The surface covered by this antibody Fv was mostly helical, with exposed hydrophobic side chains beside loops carrying acidic ones. It belonged to a DUF433 domain-containing protein from Halobacteria.

Target sequence: MTTIVSDQDTRSGSPRIEGTRITVLDIKRRVVDNDDDPHVVAGEYDLSVSDVFYALSYYYDHREEFQAHERDAERRRRDGEQRTRERLGLANDRGESAEEAD

Starting design: VH: EVQLVQSGAEVKKPGESLKISCKGSGYTFTKGWLGWVRQMPGKGLEWMGMILPKPGVTRYSPSFQGQVTISADKSITTAYLQWSSLKASDTAMYYCARGITKSRGRSFDPWGQGTLVTVSS VL: DIVMTQTPLSSPVTLGQPASISCRSSQSVSFGDRFTLLSWLQQRPGQPPRLLIYKVSKRASGVPDRFSGSGAGTDFTLKISRVEAEDVGVYYCMQSFSDPTTFGGGTKVEIK

Folding the sequences together gives this model.
């Protein structure tokens, strides 16, 4: 029986198939986004095709939650990139940015 | 052009071993399942099993589990179907077929030309 | 195992007339309304099988548009709008949703 679990210590809490490191999003990206055959994905991940379809069903049942998480992750990436740029103090950018930051 | 070319017809006696082959060309051999299908004389199609050449996973129909061995050699893009001890009831046409790796699911296109195996005293 | 039941077993058809073949699965071969892994194969006399239709209704490359597939749930149909002499052969439905892959028993189309 396929079970989806989340815990912060594995894959940053991303929902995954219990007993594996394979996340629901890993499967969704292969089958839905990349249009890979579910049976090929199952074989490569050492899963049954039932496991693959169960994970996809879980994705669609929780689609808004996955989409909200992706928006938050994108926001965090942008914020981290901005902080990194500011900390590195790129010579001409930092000077120009300081003048423009009014 | 994607092609599957099978080894030639075989005439064998009960108890003999046999290994028939299916050579794929025109596609990435390792990126999809390759399946074997039996057709007994005058009968329909029976799925026997399949192999995903990388990483080498096999899946068998329950009816054929333990009856045959499916294998592949990636270096020559060839899959094999193998019996350790043939029976007269193994007389049939055997086809290989490629499982399609994208949007179509496992739809089997193309098929090999078939290998006729005749097992008789 | 998912059992695929085809009717009729034999379909003699006058040249130029339509043919219709039914396939019923013993259980769903669909993932919701997103994936229905039901295919149709044609086997002409003395030839290997050939993919005609996949995902219920999608024609494989090189398949004439007189072949069409339809269906939902557990009931599926292959239609040939105008049978030609080259359409003689046996037609199989096939499900690849659940392992093992299974085939219908076949329907022989012949010209009467």
């Amino acid at each position: 029986m396929t079970t989806i679990v989340s815990d912060q210590d594995t894959r940053s809490g991303s929902p995954r198939i219990e007993g594996t490191r394979i996340t629901v999003l890993d499967i969704k990206r292969r089958v839905v986004d990349n249009d890979d055959d579910p049976h090929v994905v199952a074989g490569e991940y050492d899963l049954s095709v039932s496991d693959v379809f169960y994970a996809l069903s879980y994705y669609y049942d929780h689609r808004e939650e996955f989409q909200a998480h992706e928006r938050d992750a994108e926001r965090r990436r942008r914020d981290g990139e901005q902080r990194t740029r500011e900390r590195l103090g790129l010579a001409n950018d930092r000077g120009e940015s300081a003048e423009e930051a009014d | 052009e994607v092609q599957l070319v099978q080894s030639g017809a075989e005439v064998k006696k009960p108890g003999e071993s046999l290994k028939i082959s299916c050579k794929g060309s025109g596609y990435t051999f390792t990126k999809g399942w390759l399946g074997w299908v039996r057709q007994m004389p005058g009968k329909g199609l029976e799925w026997m099993g399949m192999i995903l050449p990388k990483p080498g996973v096999t899946r068998y129909s329950p009816s054929f589990q333990g009856q045959v061995t499916i294998s592949a050699d990636k270096s020559i893009t060839t899959a094999y179907l193998q019996w350790s001890s043939l029976k007269a009831s193994d007389t049939a046409m055997y086809y290989c077929a490629r499982g399609i790796t994208k949007s179509r699911g496992r739809s089997f296109d193309p098929w090999g030309q078939g290998t006729l195996v005749t097992v008789s005293s | 195992d998912i059992v695929m039941t085809q009717t009729p077993l034999s379909s003699p058809v006058t040249l130029g007339q339509p043919a219709s073949i039914s396939c019923r699965s013993s259980q769903s071969v669909s993932f919701g309304d997103r994936f229905t892994l039901l295919s149709w194969l044609q086997q002409r006399p003395g030839q290997p099988p050939r993919l005609l239709i996949y995902k219920v209704s999608k024609r494989a490359s090189g398949v004439p548009d007189r072949f069409s597939g339809s269906g939902a749930g557990t009931d599926f149909t292959l239609k040939i709008s105008r049978v030609e002499a080259e359409d003689v052969g046996v037609y199989y439905c096939m499900q690849s949703f659940s392992d093992p892959t299974t085939f219908g028993g076949g329907t022989k189309v012949e010209i009467k």

All structures and binding effects here were computed rather than measured, and may be mistaken. Binder residues are marked heavy or light, and unmarked residues belong to the target. Numbering runs sequentially along each chain. Each round began from the parent sequence, the best design up to that point.

Round 1 put tyrosine in place of heavy Ser103, isoleucine in place of light Arg34 and arginine in place of light Phe97. Predicted affinity fell sharply. In the parent, these residues had contacted Asp35, Tyr60 and Phe53, respectively, but the variant could not be placed reliably. A charge beside the Phe53 ring was one plausible cause.

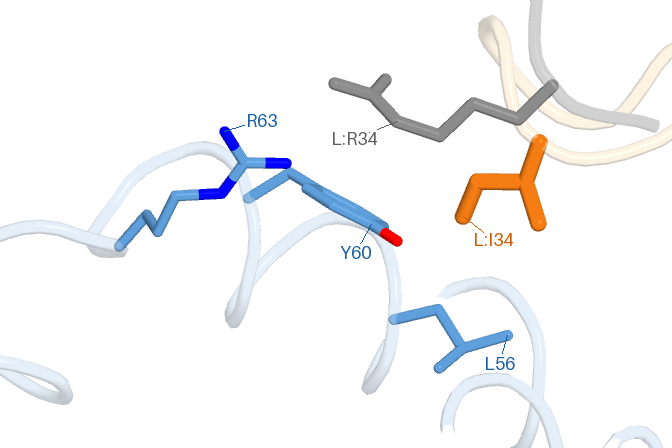
Isoleucine in place of light Arg34, overlaid on the parent's pose near Leu56, Tyr60 and Arg63, with the old side chain gray, the new orange and the target blue. The close-ups each come from a single predicted structure, whose polar contacts are dashed; a bond that most other predictions lack is treated as absent in the text.

Round 2 tried tyrosine in place of heavy Ile100 and tryptophan in place of light Arg34. Predicted affinity held about level. The tyrosine lay against Asp37 and His39, where isoleucine had only grazed Asp37. The tryptophan kept Tyr60, reached Val32 and removed a positive charge near Arg63. These apparent gains did not explain the flat result, and neither replacement was kept.

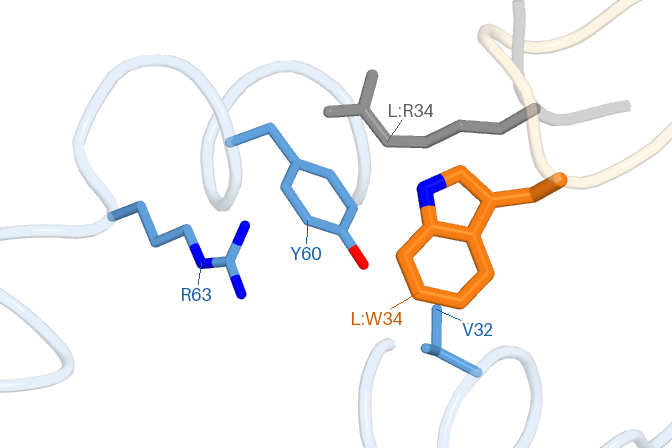
Tryptophan in place of light Arg34, with Val32, Tyr60 and Arg63.

Round 3, with tyrosine in place of heavy Lys102 and arginine in place of heavy Gly105, greatly underperformed in silico. No dependable binding mode emerged. Losing the lysine's salt bridge to Asp36 may have mattered, as may crowding the loop where glycine had brushed Asp37.

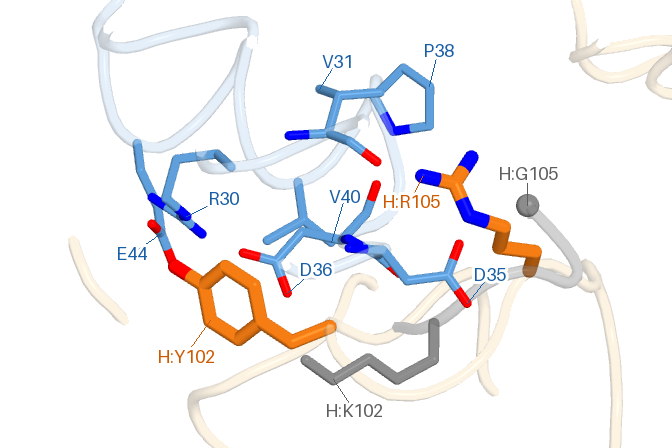
Tyrosine in place of heavy Lys102 and arginine in place of heavy Gly105, overlaid on the parent's pose near Asp35, Asp36 and Pro38.

Round 4 combined lysine in place of heavy Gly105 with valine in place of light Phe97. The predicted effect was strongly negative, and the geometry uncertain. Valine may have been too short to cover Phe53 as the ring had, or lysine too large for the glycine's spot near Asp37.

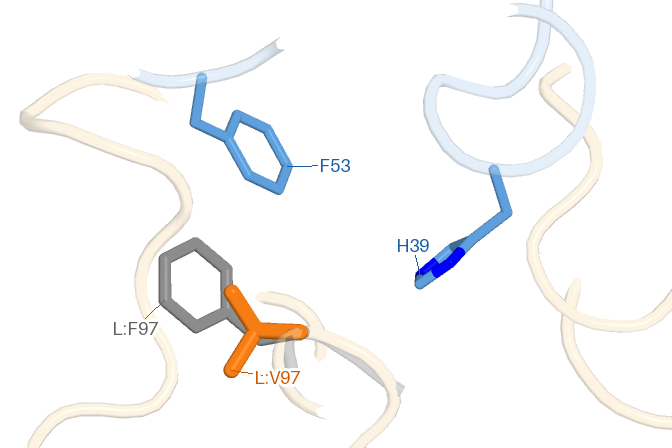
Valine in place of light Phe97, overlaid on the parent's pose near His39 and Phe53.

Round 5 put threonine in place of light Phe31, isoleucine in place of light Leu37 and tyrosine in place of light Asp99. This was a far poorer predicted binder, with no settled orientation. The leucine and aspartate had made only glancing contacts, whereas the phenylalanine had spanned Phe53, Leu56, Ser57 and Tyr60, making its loss the leading suspect.

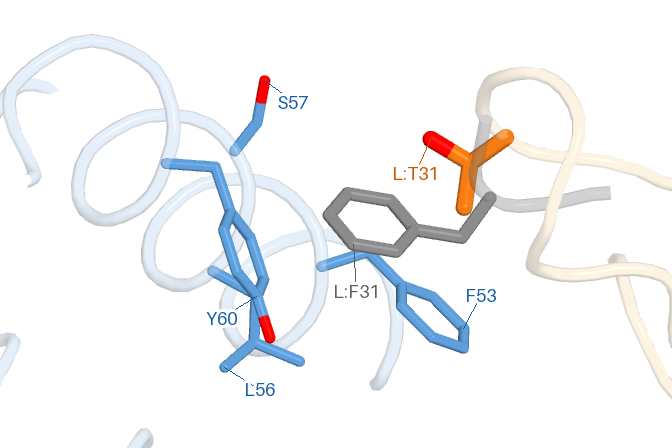
Threonine in place of light Phe31, overlaid on the parent's pose near Phe53, Leu56, Ser57 and Tyr60.

In round 6, phenylalanine in place of heavy Leu52 and threonine in place of heavy Ser103 left predicted affinity essentially unchanged. The ring extended the leucine's Gly43 contact to Val40 and Glu44, but the backbone hydrogen bond to Asp35 disappeared, and heavy Trp33 lost Val40. Gains and losses may have cancelled, and the parent sequence stayed.

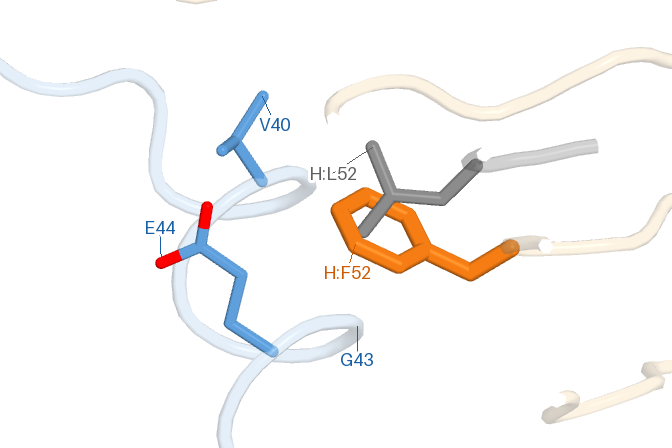
Phenylalanine in place of heavy Leu52, with Val40, Gly43 and Glu44.

Round 7 tried lysine in place of heavy Ser103 and phenylalanine in place of light Thr101. Predicted affinity rose. The lysine exchanged the backbone bond to Asp35 for a hydrogen bond to Asn34 and a salt bridge with Asp36, suiting that acidic loop. The phenylalanine rested against His39, where threonine had made no lasting contact. Either could have helped, and both entered the parent sequence.

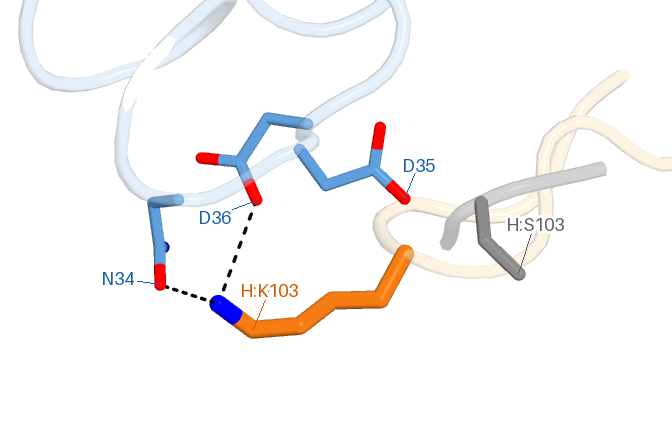
Lysine in place of heavy Ser103, with Asn34, Asp35 and Asp36, and the old binder overlaid on the new pose.

Round 8 brought phenylalanine in place of light Asp99 and tyrosine in place of light Phe101. Predicted affinity decreased steeply, and the modelled complex was unreliable. The aspartate had skimmed His39 and Val49, and light Phe101 had leaned on His39, so an extra ring and a hydroxyl may have overcrowded the histidine.

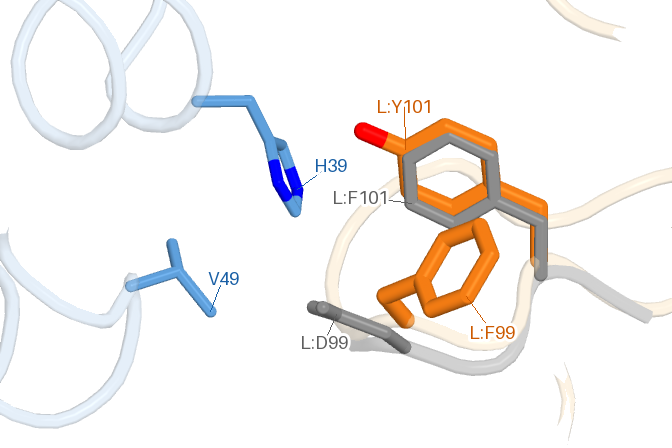
Phenylalanine in place of light Asp99 and tyrosine in place of light Phe101, overlaid on the parent's pose near His39 and Val49.

Round 9, with phenylalanine in place of heavy Thr101 and asparagine in place of light Lys55, gave a much poorer predicted binder. The ring pressed against Asp37, which threonine had only grazed, while heavy Ile100 lost Asp37 and heavy Leu52 lost Glu44. Neither residue at light position 55 held a steady contact. These small shifts did not account for so large a drop.

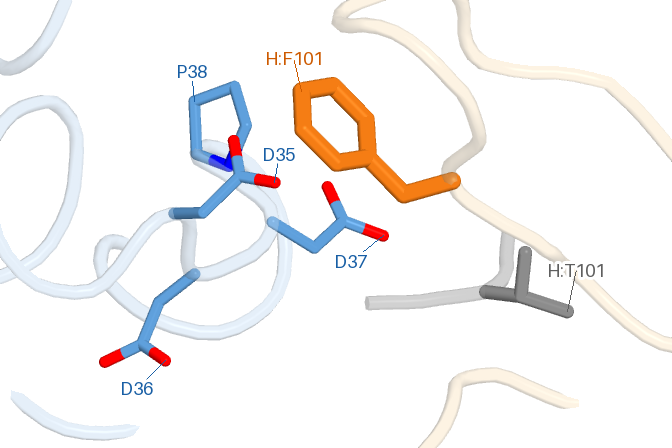
Phenylalanine in place of heavy Thr101, with Asp35 through Pro38, and the old binder overlaid on the new pose.

Round 10 put threonine in place of light Ser96 and tyrosine in place of light Phe97. The variant underperformed badly in silico and could not be positioned with confidence. Both original residues had hydrogen-bonded to His39 through their backbones, and the ring had met Phe53. This stretch perhaps lacked room for an added methyl or hydroxyl.

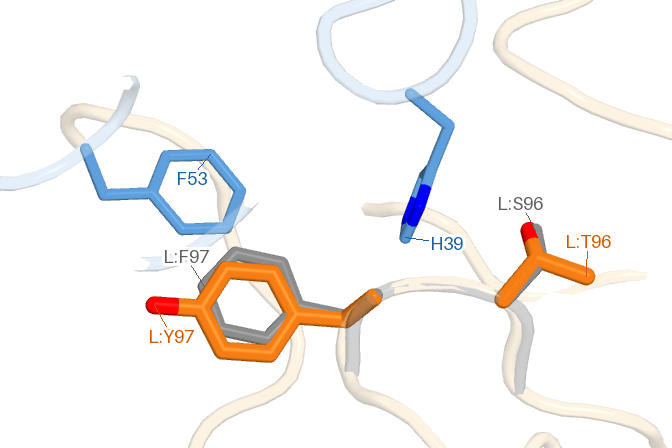
Threonine in place of light Ser96 and tyrosine in place of light Phe97, overlaid on the parent's pose near His39 and Phe53.

Round 11 combined aspartate in place of heavy Leu52, glutamate in place of heavy Arg59 and isoleucine in place of light Ser98. The predicted effect was severely negative, leaving no trustworthy structure. The leucine had covered Gly43 and Glu44, the arginine had hydrogen-bonded to the Leu47 backbone, and the serine had brushed His39. Two new carboxylates were plausibly repelled by this acidic surface.

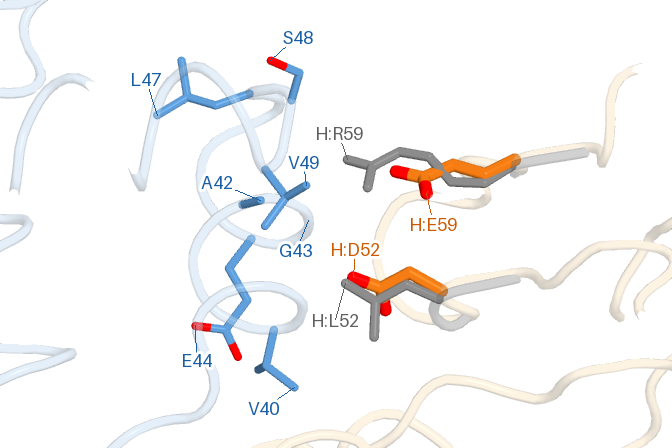
Aspartate in place of heavy Leu52 and glutamate in place of heavy Arg59, overlaid on the parent's pose near Gly43, Glu44 and Leu47.

Round 12 brought asparagine in place of heavy Pro55 and lysine in place of light Arg34. Predicted affinity increased. Where proline had scarcely reached Gly43, asparagine hydrogen-bonded to its backbone, and neighbouring heavy Lys54 gained a salt bridge with Glu44. Light Lys34 stayed against Tyr60 without the arginine's hydrogen bond, and heavy Lys103 lost its bonds to Asn34 and Asp36. The gains apparently outweighed the losses, and both replacements were carried forward.

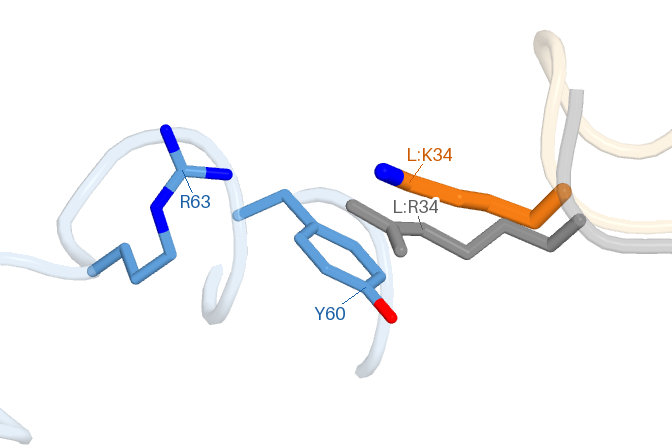
Lysine in place of light Arg34, with Tyr60 and Arg63.

Round 13 put phenylalanine in place of heavy Leu52, tyrosine in place of heavy Arg106 and arginine in place of light Lys34. It outperformed the parent sequence in silico. The binder shifted, the phenylalanine added Val40 to Gly43 and Glu44, and the tyrosine lay across Asp37 and His39, where arginine had held nothing steadily. Light position 34 lost Tyr60. Broader aromatic packing probably helped, although the same phenylalanine had been part of the neutral round 6. All three were kept.

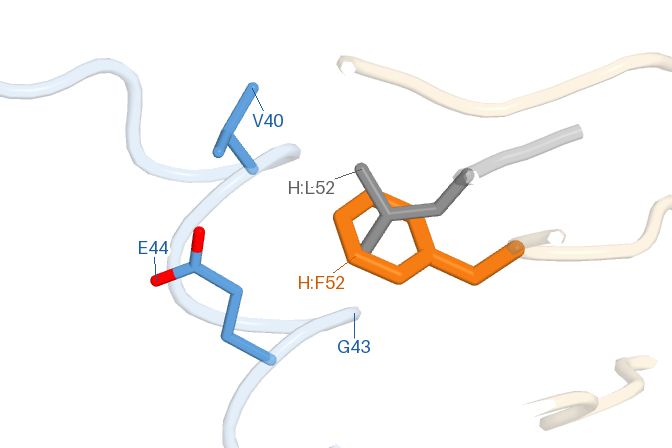
Phenylalanine in place of heavy Leu52, beside Val40, Gly43 and Glu44.

Round 14 tried leucine in place of heavy Val57, histidine in place of heavy Arg104 and glutamate in place of light Phe31. Predicted affinity fell a long way, and placement became uncertain. The valine had touched Asp46, and the arginine had formed a salt bridge with Asp35. Losing that bridge could have hurt, as could setting a carboxylate against hydrophobic Phe53 and Leu56.

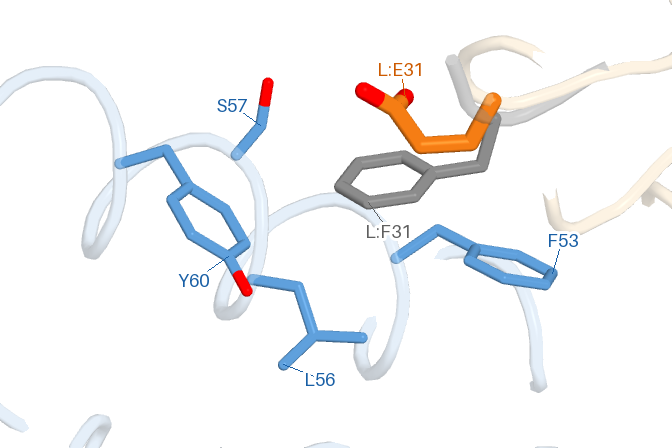
Glutamate in place of light Phe31, overlaid on the parent's pose near Phe53, Leu56, Ser57 and Tyr60.

In round 15, lysine in place of heavy Phe52, alanine in place of heavy Tyr106 and tryptophan in place of light Phe97 had a large negative predicted effect. No convincing complex was found. The rings covering Val40 and His39 were gone and the one facing Phe53 was enlarged, any of which might have spoiled the fit.

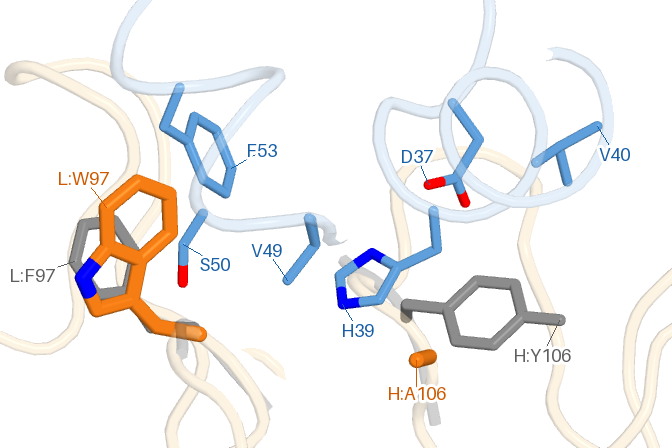
Alanine in place of heavy Tyr106 and tryptophan in place of light Phe97, overlaid on the parent's pose near Asp37, His39 and Phe53.

Round 16 paired valine in place of heavy Lys54 with tyrosine in place of light Phe31. The result was a poorer predicted binder. Valine gave up the Glu44 salt bridge, while tyrosine kept Phe53 and Leu56 but lost Ser57 and Tyr60. Light Phe35 also left Val31. Either the missing charge or the reduced packing could have been responsible.

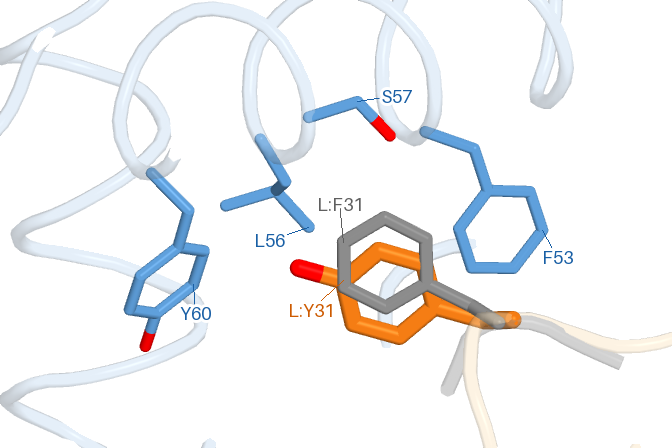
Tyrosine in place of light Phe31, with Phe53, Leu56, Ser57 and Tyr60.

Round 17 put asparagine in place of heavy Phe52 and histidine in place of heavy Lys54. Predicted affinity decreased greatly, and the binder's position was unresolved. Asparagine probably could not match the ring's coverage of Val40, Gly43 and Glu44, and a mostly neutral histidine would be a weak substitute in the Glu44 salt bridge.

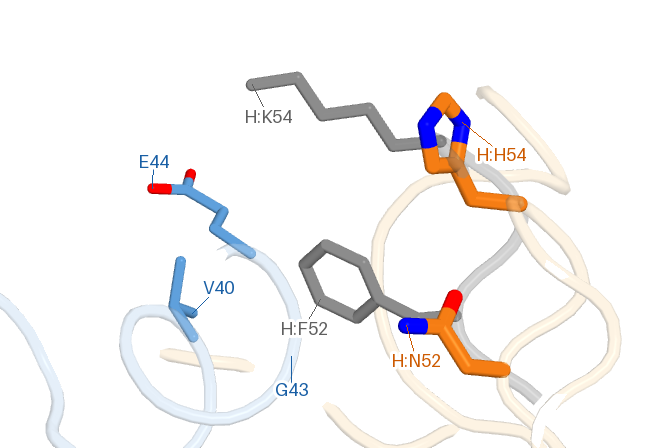
Asparagine in place of heavy Phe52 and histidine in place of heavy Lys54, with Val40, Gly43 and Glu44.

Round 18, with threonine in place of both heavy Phe52 and heavy Val57 and isoleucine in place of light Phe35, underperformed in silico. Heavy Thr52 retained only Gly43, and heavy Thr57 lost Asp46. Isoleucine merely skimmed Val31 and Leu56, where the ring had covered Val31, Pro38 and Phe53. The binder shifted, and heavy Lys54 traded its salt bridge for a hydrogen bond to the Glu44 backbone. Thinner packing was the likely cost.

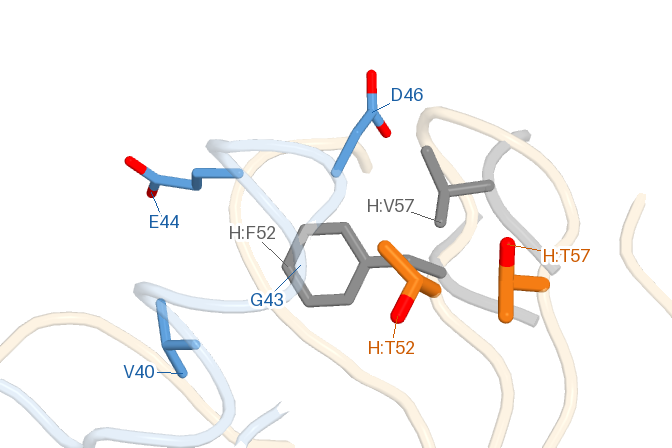
Threonine in place of heavy Phe52 and heavy Val57, with Val40, Gly43, Glu44 and Asp46.

The best design overall came from round 13 and was a far better predicted binder than the start. It differed by heavy Phe52, heavy Asn55, heavy Lys103, heavy Tyr106 and light Phe101, and its interface was modelled with confidence.

Final design: VH: EVQLVQSGAEVKKPGESLKISCKGSGYTFTKGWLGWVRQMPGKGLEWMGMIFPKNGVTRYSPSFQGQVTISADKSITTAYLQWSSLKASDTAMYYCARGITKKRGYSFDPWGQGTLVTVSS VL: DIVMTQTPLSSPVTLGQPASISCRSSQSVSFGDRFTLLSWLQQRPGQPPRLLIYKVSKRASGVPDRFSGSGAGTDFTLKISRVEAEDVGVYYCMQSFSDPFTFGGGTKVEIK

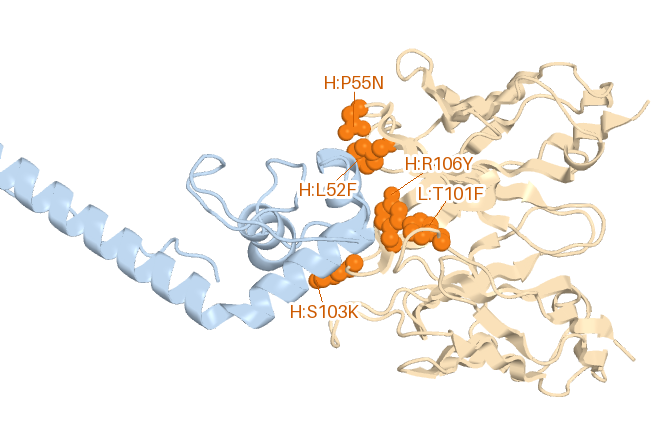
The whole final complex, with the target pale blue, the binder pale orange and side chains that differ from the start as orange spheres.

Against this target, the predictions favored aromatic packing edged with polar contacts. Phenylalanines at light positions 31, 35 and 97 covered the hydrophobic patch around Phe53. Heavy Trp33, heavy Tyr106 and light Phe101 surrounded His39, which also bonded to the backbone of light Ser96. Heavy position 52 did best with a hydrophobic side chain over Gly43, alongside a hydrogen-bonding asparagine at heavy position 55. Positive charges at heavy positions 54 and 104 paired with Glu44 and Asp35.

The predictions disfavored variants with charges facing Phe53, acids facing the Glu44 region, polar residues at heavy position 52, or long basic side chains in place of heavy Gly105. Every variant that altered light Phe31 or light Phe97 fared worse, even with another aromatic ring. Because replacements always came in groups, these preferences for individual positions remained inferences.